The target is a DUF4440 domain-containing protein from Bacteroidota.

Target sequence: MNKKNYFHIATAFIALSLFSVACSSPAPEEAAVPEAMQEPIAATPDMAAIKAEIQALEIAWAAADNAGDVAALLAFYTDDAVSMGGDSPMAVGKAAIQKEIEASMASRPAGTTVKYEVLDVFGNENTVTEVGKTTRMDASGKVISSGKYMAVWEKRDGKYLCVADISNNDSKEN

Starting nanobody, numbered sequentially along its chain: EVQLVESGGGLVQAGGSLRLSCVASGITISKNLLAWYRQPPGNERDWVATIFETETFYADSVKGRFTVSRDNAKNTLYLQMNSLEPEDTATYYCWDFFNDIWGQGTLVTVSS

Computed backbone of the complex, before any changes:
């Protein structure tokens, strides 16, 4: 989904051609940028730190999933969160998410476990979009399937909670 | 009732060390997702470190200087802070993710 970025690039540069030509062309090329360029952006998000913080949450999330701990799994979501699993209706709010978690656990083959790996994070300190990888293993630790997910985290009272996520498998189950 | 109480803060010179403690009551910390956050004066609360089971995670700004640990027998979370710098000045909070409980905080002031 990167094609939309090209529209913004083209629009931004048209204004440049209006005023670059003459030493005293129109009411001086207002060097309107110097102030902004002189004031460094002090609040550049530390995305590496954010990624590490989200990875710690995902490890705990996977452990809760592997333990079948429904209450712990729900604690990662906001009250009004939206969860969008593959092949199921959108779950809105903790009550609906709880039903989806319970259904998923009831259908899981015995002894399987999951891992969640953060691949990348985007956004800023207050709202983080995560792209991640799911790996599923059988009781012997053999990888039996993989998937991917995207999660949106909001910082609320200094901590991240998941406000929306979506996931699906990389291939059909055999 | 679940309660977290931080202690160990104080005034220290740059380059010094402090050890913060967070004593938990009403819960057993051995299975919890526990973290330290800090709030510099006039700023938002920033993540410092997380411990879950045997795994630890750190913000880049404190890696190599801070160590999070816990003592299950004392039901206590620790933050060992070495090579302190003035930018480490903050109120430090411990936090239990699953119970959504914060301590009252302990102030650390690092003078140059």

Nothing here was measured in an experiment: all structures and effects on binding are computed predictions.

The first design makes the substitution Leu33→Phe in the nanobody's CDR1, where the leucine rests against Ala60 on a target helix. It ranks worse than the starting design, which remains the working design. The phenylalanine keeps the contact with Ala60 and also reaches the target's Ala56 and Leu57. Touching more of the target is therefore no guarantee of improvement. A rigid ring may simply suit this space less well than leucine does.

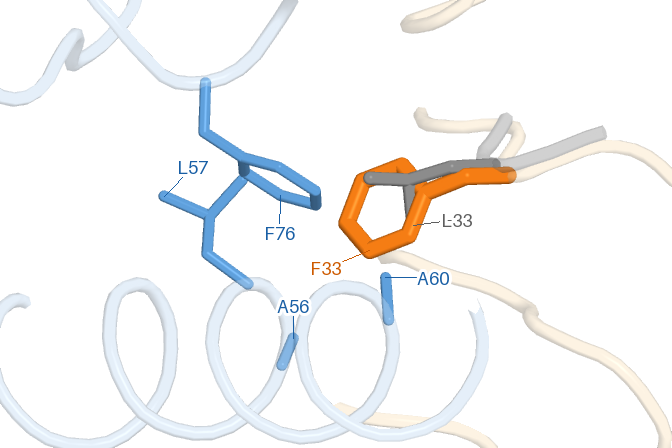
Leu33→Phe beside target Ala56, Leu57, Ala60 and Phe76, with the old side chain in gray, the new one in orange and target residues in blue. Throughout, dashed lines are the polar contacts of just the one model drawn; the discussion ignores those that don't recur across predictions.

The second design combines Phe52→Leu in CDR2 with Phe97→Leu and Asp100→Thr in CDR3. Phe52 lies on the target's Ala60 and Ala63, Phe97 sits among its Leu57, Ala75, Phe76 and Leu161, and Asp100 forms a salt bridge with its Lys159. The result ranks far worse, and no reliable binding arrangement is predicted. Shrinking both aromatic side chains while removing a charge pair plausibly costs too much, but the contributions cannot be separated.

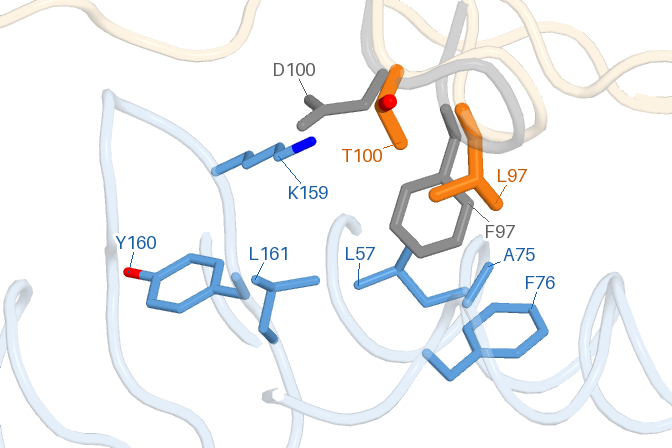
Phe97→Leu and Asp100→Thr, overlaid on the working design's pose, with target Leu57, Ala75, Phe76, Lys159, Tyr160 and Leu161.

Next come Leu33→Ile, Phe52→Gln and Phe57→Gly. All three original residues face the same target helix: Leu33 at Ala60, Phe52 at Ala60 and Ala63, and Phe57, in CDR2, at Ala56 and Ile59. This design also ranks far worse, with no dependable placement on the target. That stretch of helix presents small or greasy side chains, so a polar glutamine and a glycine with no side chain probably cover it poorly.

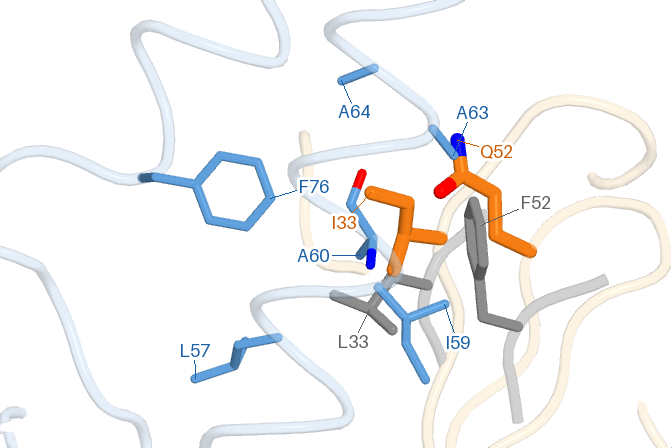
Phe52→Gln and Leu33→Ile near target Leu57, Ile59, Ala60, Ala63, Ala64 and Phe76.

The fourth design carries Phe52→Leu, Tyr58→Phe and Phe97→Tyr. Phe52 covers the target's Ala60 and Ala63, Tyr58 in CDR2 only grazes its Ala52, and Phe97 occupies the hydrophobic patch around its Leu57 and Phe76. Although each substitution looks conservative, together they rank far worse and leave the complex uncertain. One possibility is that the new hydroxyl at position 97 lacks a partner in nonpolar surroundings, though either of the other changes could be responsible.

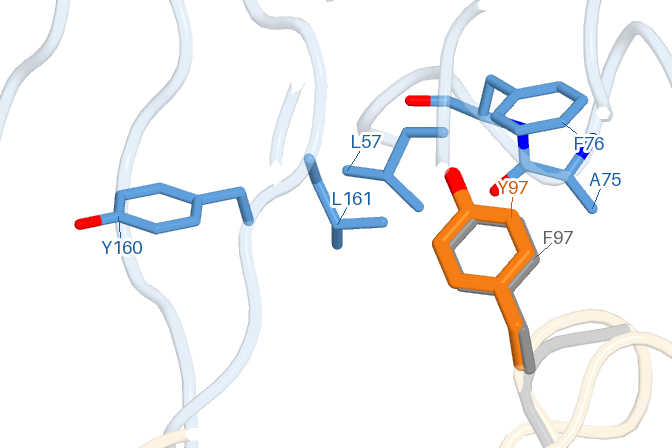
Phe97→Tyr, overlaid on the working design's pose, with target Leu57, Ala75, Phe76, Tyr160 and Leu161.

Another design alters only CDR2, through Glu55→Asp, Phe57→Lys and Tyr58→Phe. Glu55 leans on the target's Ile59, Phe57 covers its Ala56 and Ile59, and Tyr58 brushes its Ala52. The combination ranks far worse than the working design, and the prediction cannot place it with confidence. A charged lysine where a ring covered nonpolar surface is a reasonable suspect, but it is not tested alone.

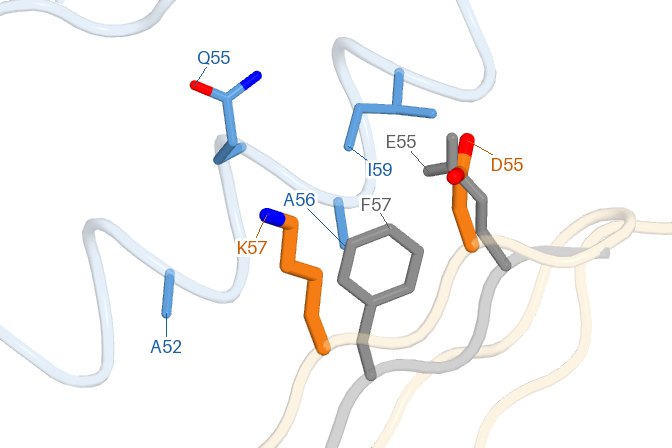
Phe57→Lys and Glu55→Asp beside target Ala52, Gln55, Ala56 and Ile59.

The sixth design has the single substitution Phe57→Val, replacing the ring that spans the target's Ala56 and Ile59. It ranks worse. Valine still touches Ala56 but no longer reaches Ile59. Two like-charge encounters also disappear, binder Asp46 with target Glu125 and binder Asp60 with target Asp46, yet that relief does not compensate. Position 57 appears to need size as well as hydrophobicity.

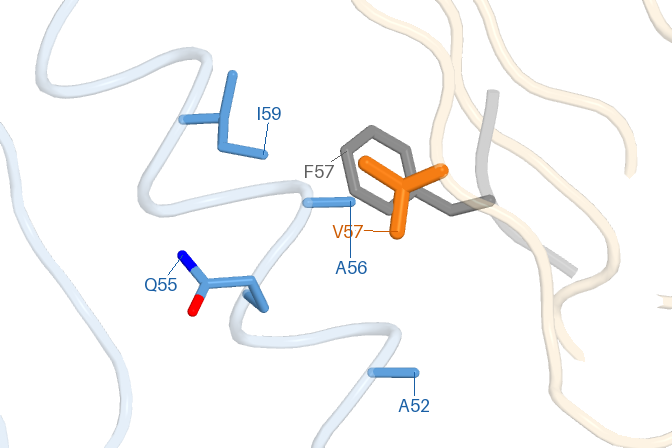
Phe57→Val beside target Ala52, Gln55, Ala56 and Ile59.

Phe97→Val makes the same exchange in CDR3, where the ring contacts the target's Leu57, Ala75, Phe76 and Leu161. Here the design ranks far worse, and no trustworthy complex emerges. These target residues come from helices and a strand, and a short valine probably cannot bridge them. Because this is the only change, it shows how heavily the predicted interface depends on position 97.

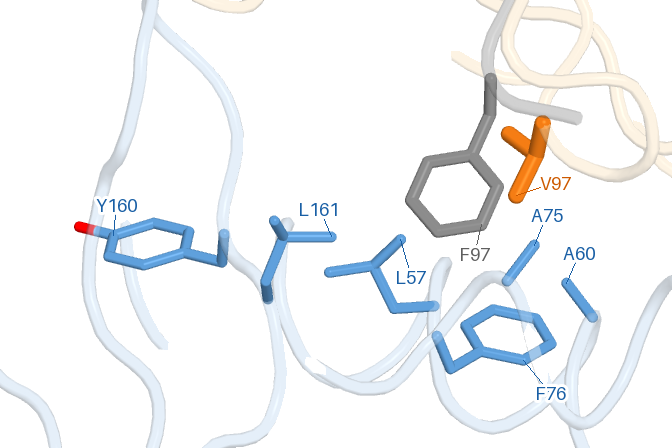
Phe97→Val among target Leu57, Ala60, Ala75, Phe76, Tyr160 and Leu161.

The eighth design tries Phe97→Trp, again replacing the ring that sits among the target's Leu57, Ala75, Phe76 and Leu161. It ranks far better and becomes the working design. Tryptophan retains all those contacts and adds packing against the target's Lys159, along with a backbone hydrogen bond to that residue. Next door, binder Phe98 now touches target Ala75. Binder Asp100 loses its salt bridge to Lys159, and binder Asp46 is no longer close to the like-charged target Glu125. The likely explanation is that the larger indole fills the patch more completely, which, with the hydrogen bond, outweighs the lost charge pair.

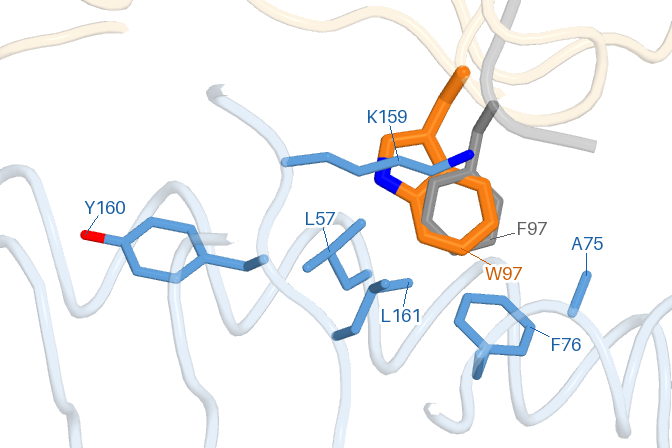
Phe97→Trp among target Leu57, Ala75, Phe76, Lys159, Tyr160 and Leu161.

With Trp97 in place, the following design adds Leu33→Ile, Phe52→Tyr and Phe98→Ser. In the working design, Leu33 touches the target's Ala60, Phe52 its Ile59, Ala60 and Ala63, and Phe98 its Ala72, Ala75 and Phe76. The outcome is a design that ranks far worse. Ile33 keeps Ala60 and gains Phe76, but Tyr52 loses Ile59, and Ser98 makes no lasting contact. Elsewhere, binder Trp47, Phe57 and Trp97 lose touch with target Ala49, Gln55 and Leu161, respectively. Removing the ring at position 98 may loosen the whole interface, although the other substitutions could share the blame.

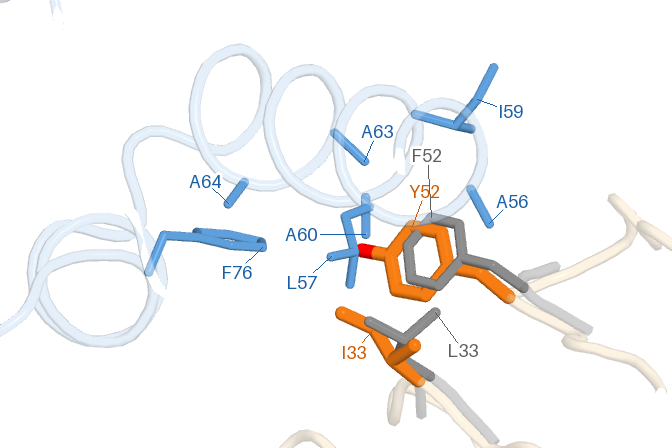
Phe52→Tyr and Leu33→Ile near target Ala56, Leu57, Ile59, Ala60, Ala63, Ala64 and Phe76.

Leu33→Ser, on its own, replaces the side chain resting on the target's Ala60. This ranks far worse than the working design, with no convincing bound arrangement. Serine is small and polar, and it probably leaves a gap over the nonpolar helix face. Since phenylalanine also did worse here, the position seems to prefer a hydrophobic side chain of moderate size.

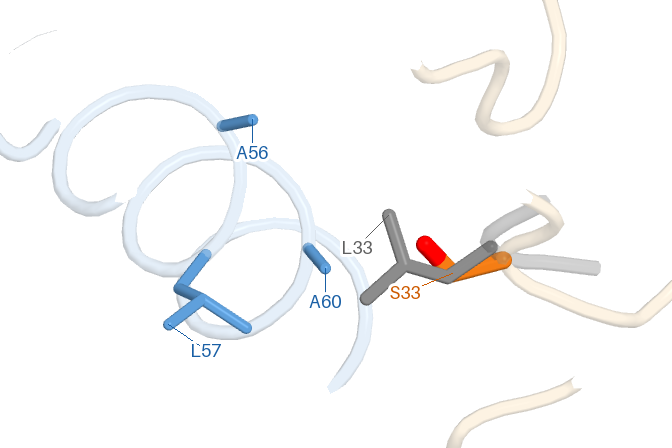
Leu33→Ser beside target Ala56, Leu57 and Ala60.

The eleventh design brings together Phe52→Asp, Glu55→Asp and Trp97→Ile. Phe52 covers the target's Ile59, Ala60 and Ala63, Glu55 just skims Ile59, and Trp97 fills the patch beside target Phe76 and Lys159. The design ranks far worse, and its position on the target is unresolved. The result is consistent with the earlier valine at 97, but placing a carboxylate against nonpolar residues at 52 could also be costly.

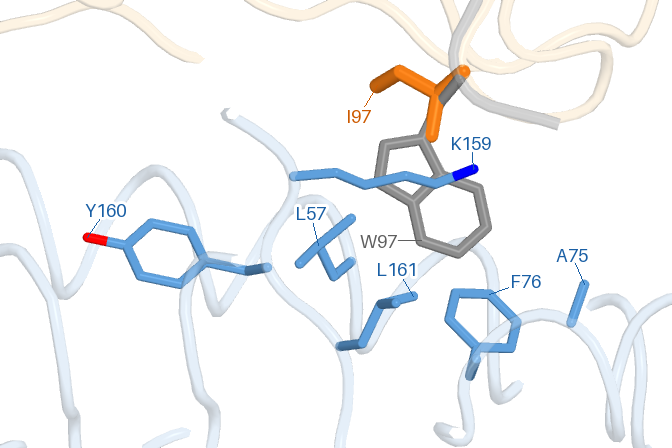
Trp97→Ile, overlaid on the working design's pose, with target Leu57, Ala75, Phe76, Lys159, Tyr160 and Leu161.

Leu33→Ile, Phe52→Gly and Asp100→Ser make up the next design. Leu33 and Phe52 meet the target helix around Ala60, while Asp100 now has only marginal contact with target Lys159. Once more the design ranks far worse and yields no credible complex. Glycine would leave uncovered the surface that Phe52 occupied, which may be the main loss. Isoleucine at 33 has appeared only alongside other changes, so its own effect is unknown.

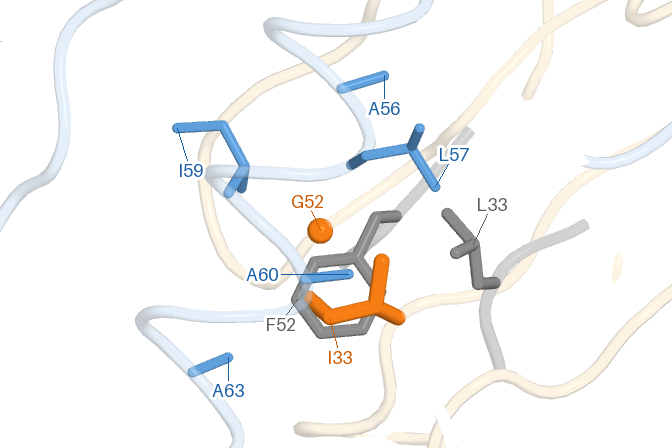
Leu33→Ile and Phe52→Gly near target Ala56, Leu57, Ile59, Ala60 and Ala63.

The thirteenth design introduces Thr28→Asp and Asn32→Gly in CDR1, together with Phe52→Val. Neither Thr28 nor Asn32 has a persistent contact with the target, whereas Phe52 lies across its Ile59, Ala60 and Ala63. This design ranks better, and all three substitutions pass into the working design. Asp28 and Gly32 likewise make no steady contact. Val52 touches the target's Ala56, Ile59 and Ala60, while binder Glu53 gains contacts with target Ile59 and Ala63, and binder Leu33 reaches target Leu57. A compact valine may let the loops settle closer to the helix. However, leucine at 52 appeared only in designs that ranked far worse, so a smaller side chain is no general recipe. The CDR1 changes could also act through loop shape, and no single substitution can take the credit.

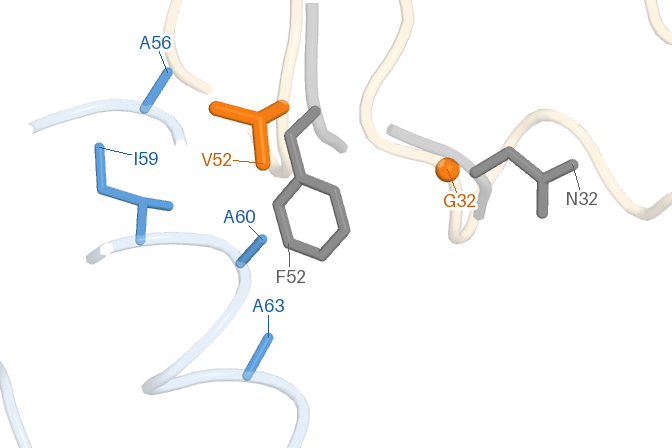
Phe52→Val and Asn32→Gly, shown with target Ala56, Ile59, Ala60 and Ala63.

Glu55→Lys reverses the charge of a CDR2 residue that now rests against the target's Ile59. The design ranks worse, so glutamate stays. Lysine touches the same Ile59, and the contacts do not explain the difference.

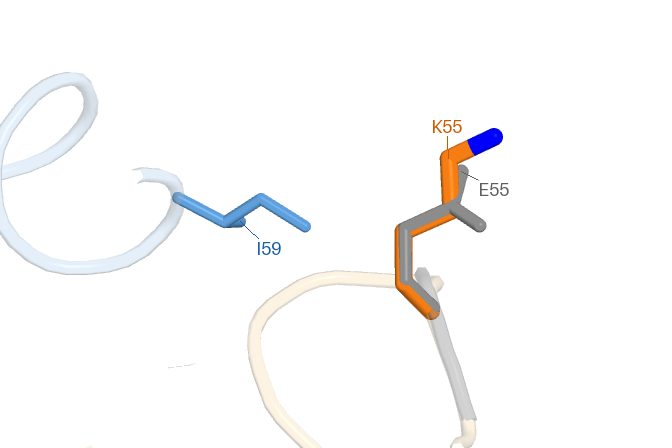
Glu55→Lys beside target Ile59.

Leu33→Arg changes the residue that now contacts both Leu57 and Ala60 of the target. Compared with the working design it ranks far worse, and no reliable complex is predicted. Arginine brings a long, charged side chain to a nonpolar spot, where it would probably be hard to accommodate. This agrees with the inference from serine and phenylalanine that both size and hydrophobicity matter here.

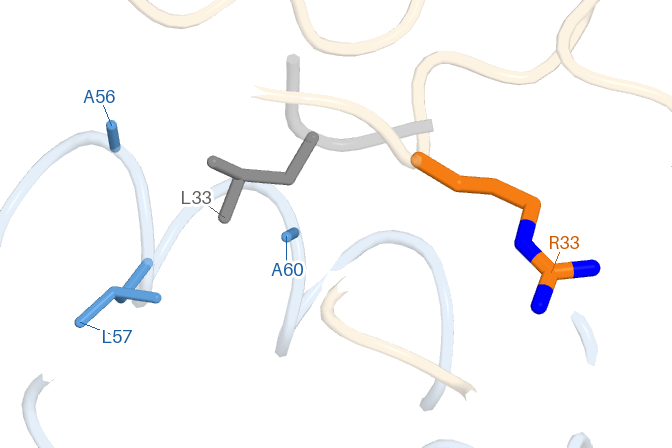
Leu33→Arg beside target Ala56, Leu57 and Ala60.

The best design overall is the thirteenth, which carries Thr28→Asp, Asn32→Gly, Phe52→Val and Phe97→Trp. It ranks far better than the starting design, and its interface is predicted with confidence.

Its sequence is: EVQLVESGGGLVQAGGSLRLSCVASGIDISKGLLAWYRQPPGNERDWVATIVETETFYADSVKGRFTVSRDNAKNTLYLQMNSLEPEDTATYYCWDWFNDIWGQGTLVTVSS

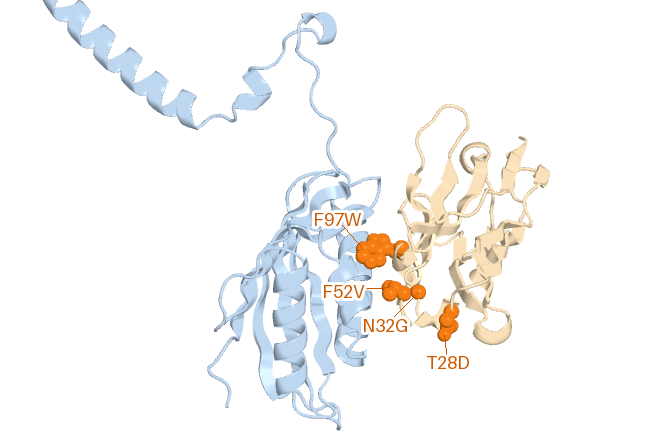
The whole final complex, with the target in pale blue, the binder in pale orange and the side chains that differ from the start as orange spheres.

For this target, the predictions favor close hydrophobic coverage of two neighboring surfaces. One is the patch formed by target Leu57, Ala75, Phe76, Lys159 and Leu161. It takes a large aromatic at binder position 97, with tryptophan the best of those tried. Binder Trp95 also lies against Lys159, and Phe98 extends the coverage over target Ala60, Ala72, Ala75 and Phe76, though neither is tested alone. The salt bridge from binder Asp100 appears dispensable once Trp97 is present.

The other surface is the alanine-rich target helix from Ala49 to Ala63. Here the predictions favor a medium-sized aliphatic leucine at binder position 33 and a phenylalanine at 57 that reaches target Ile59. Valine serves at 52, at least in company with Asp28 and Gly32, and glutamate is preferred to lysine at 55. The changes to avoid are shrinking the aromatics at 57 and 97, putting a ring or a polar or charged side chain at 33, and, on less direct evidence, replacing the hydrophobic residues at 52, 57 or 98 with polar ones or glycine.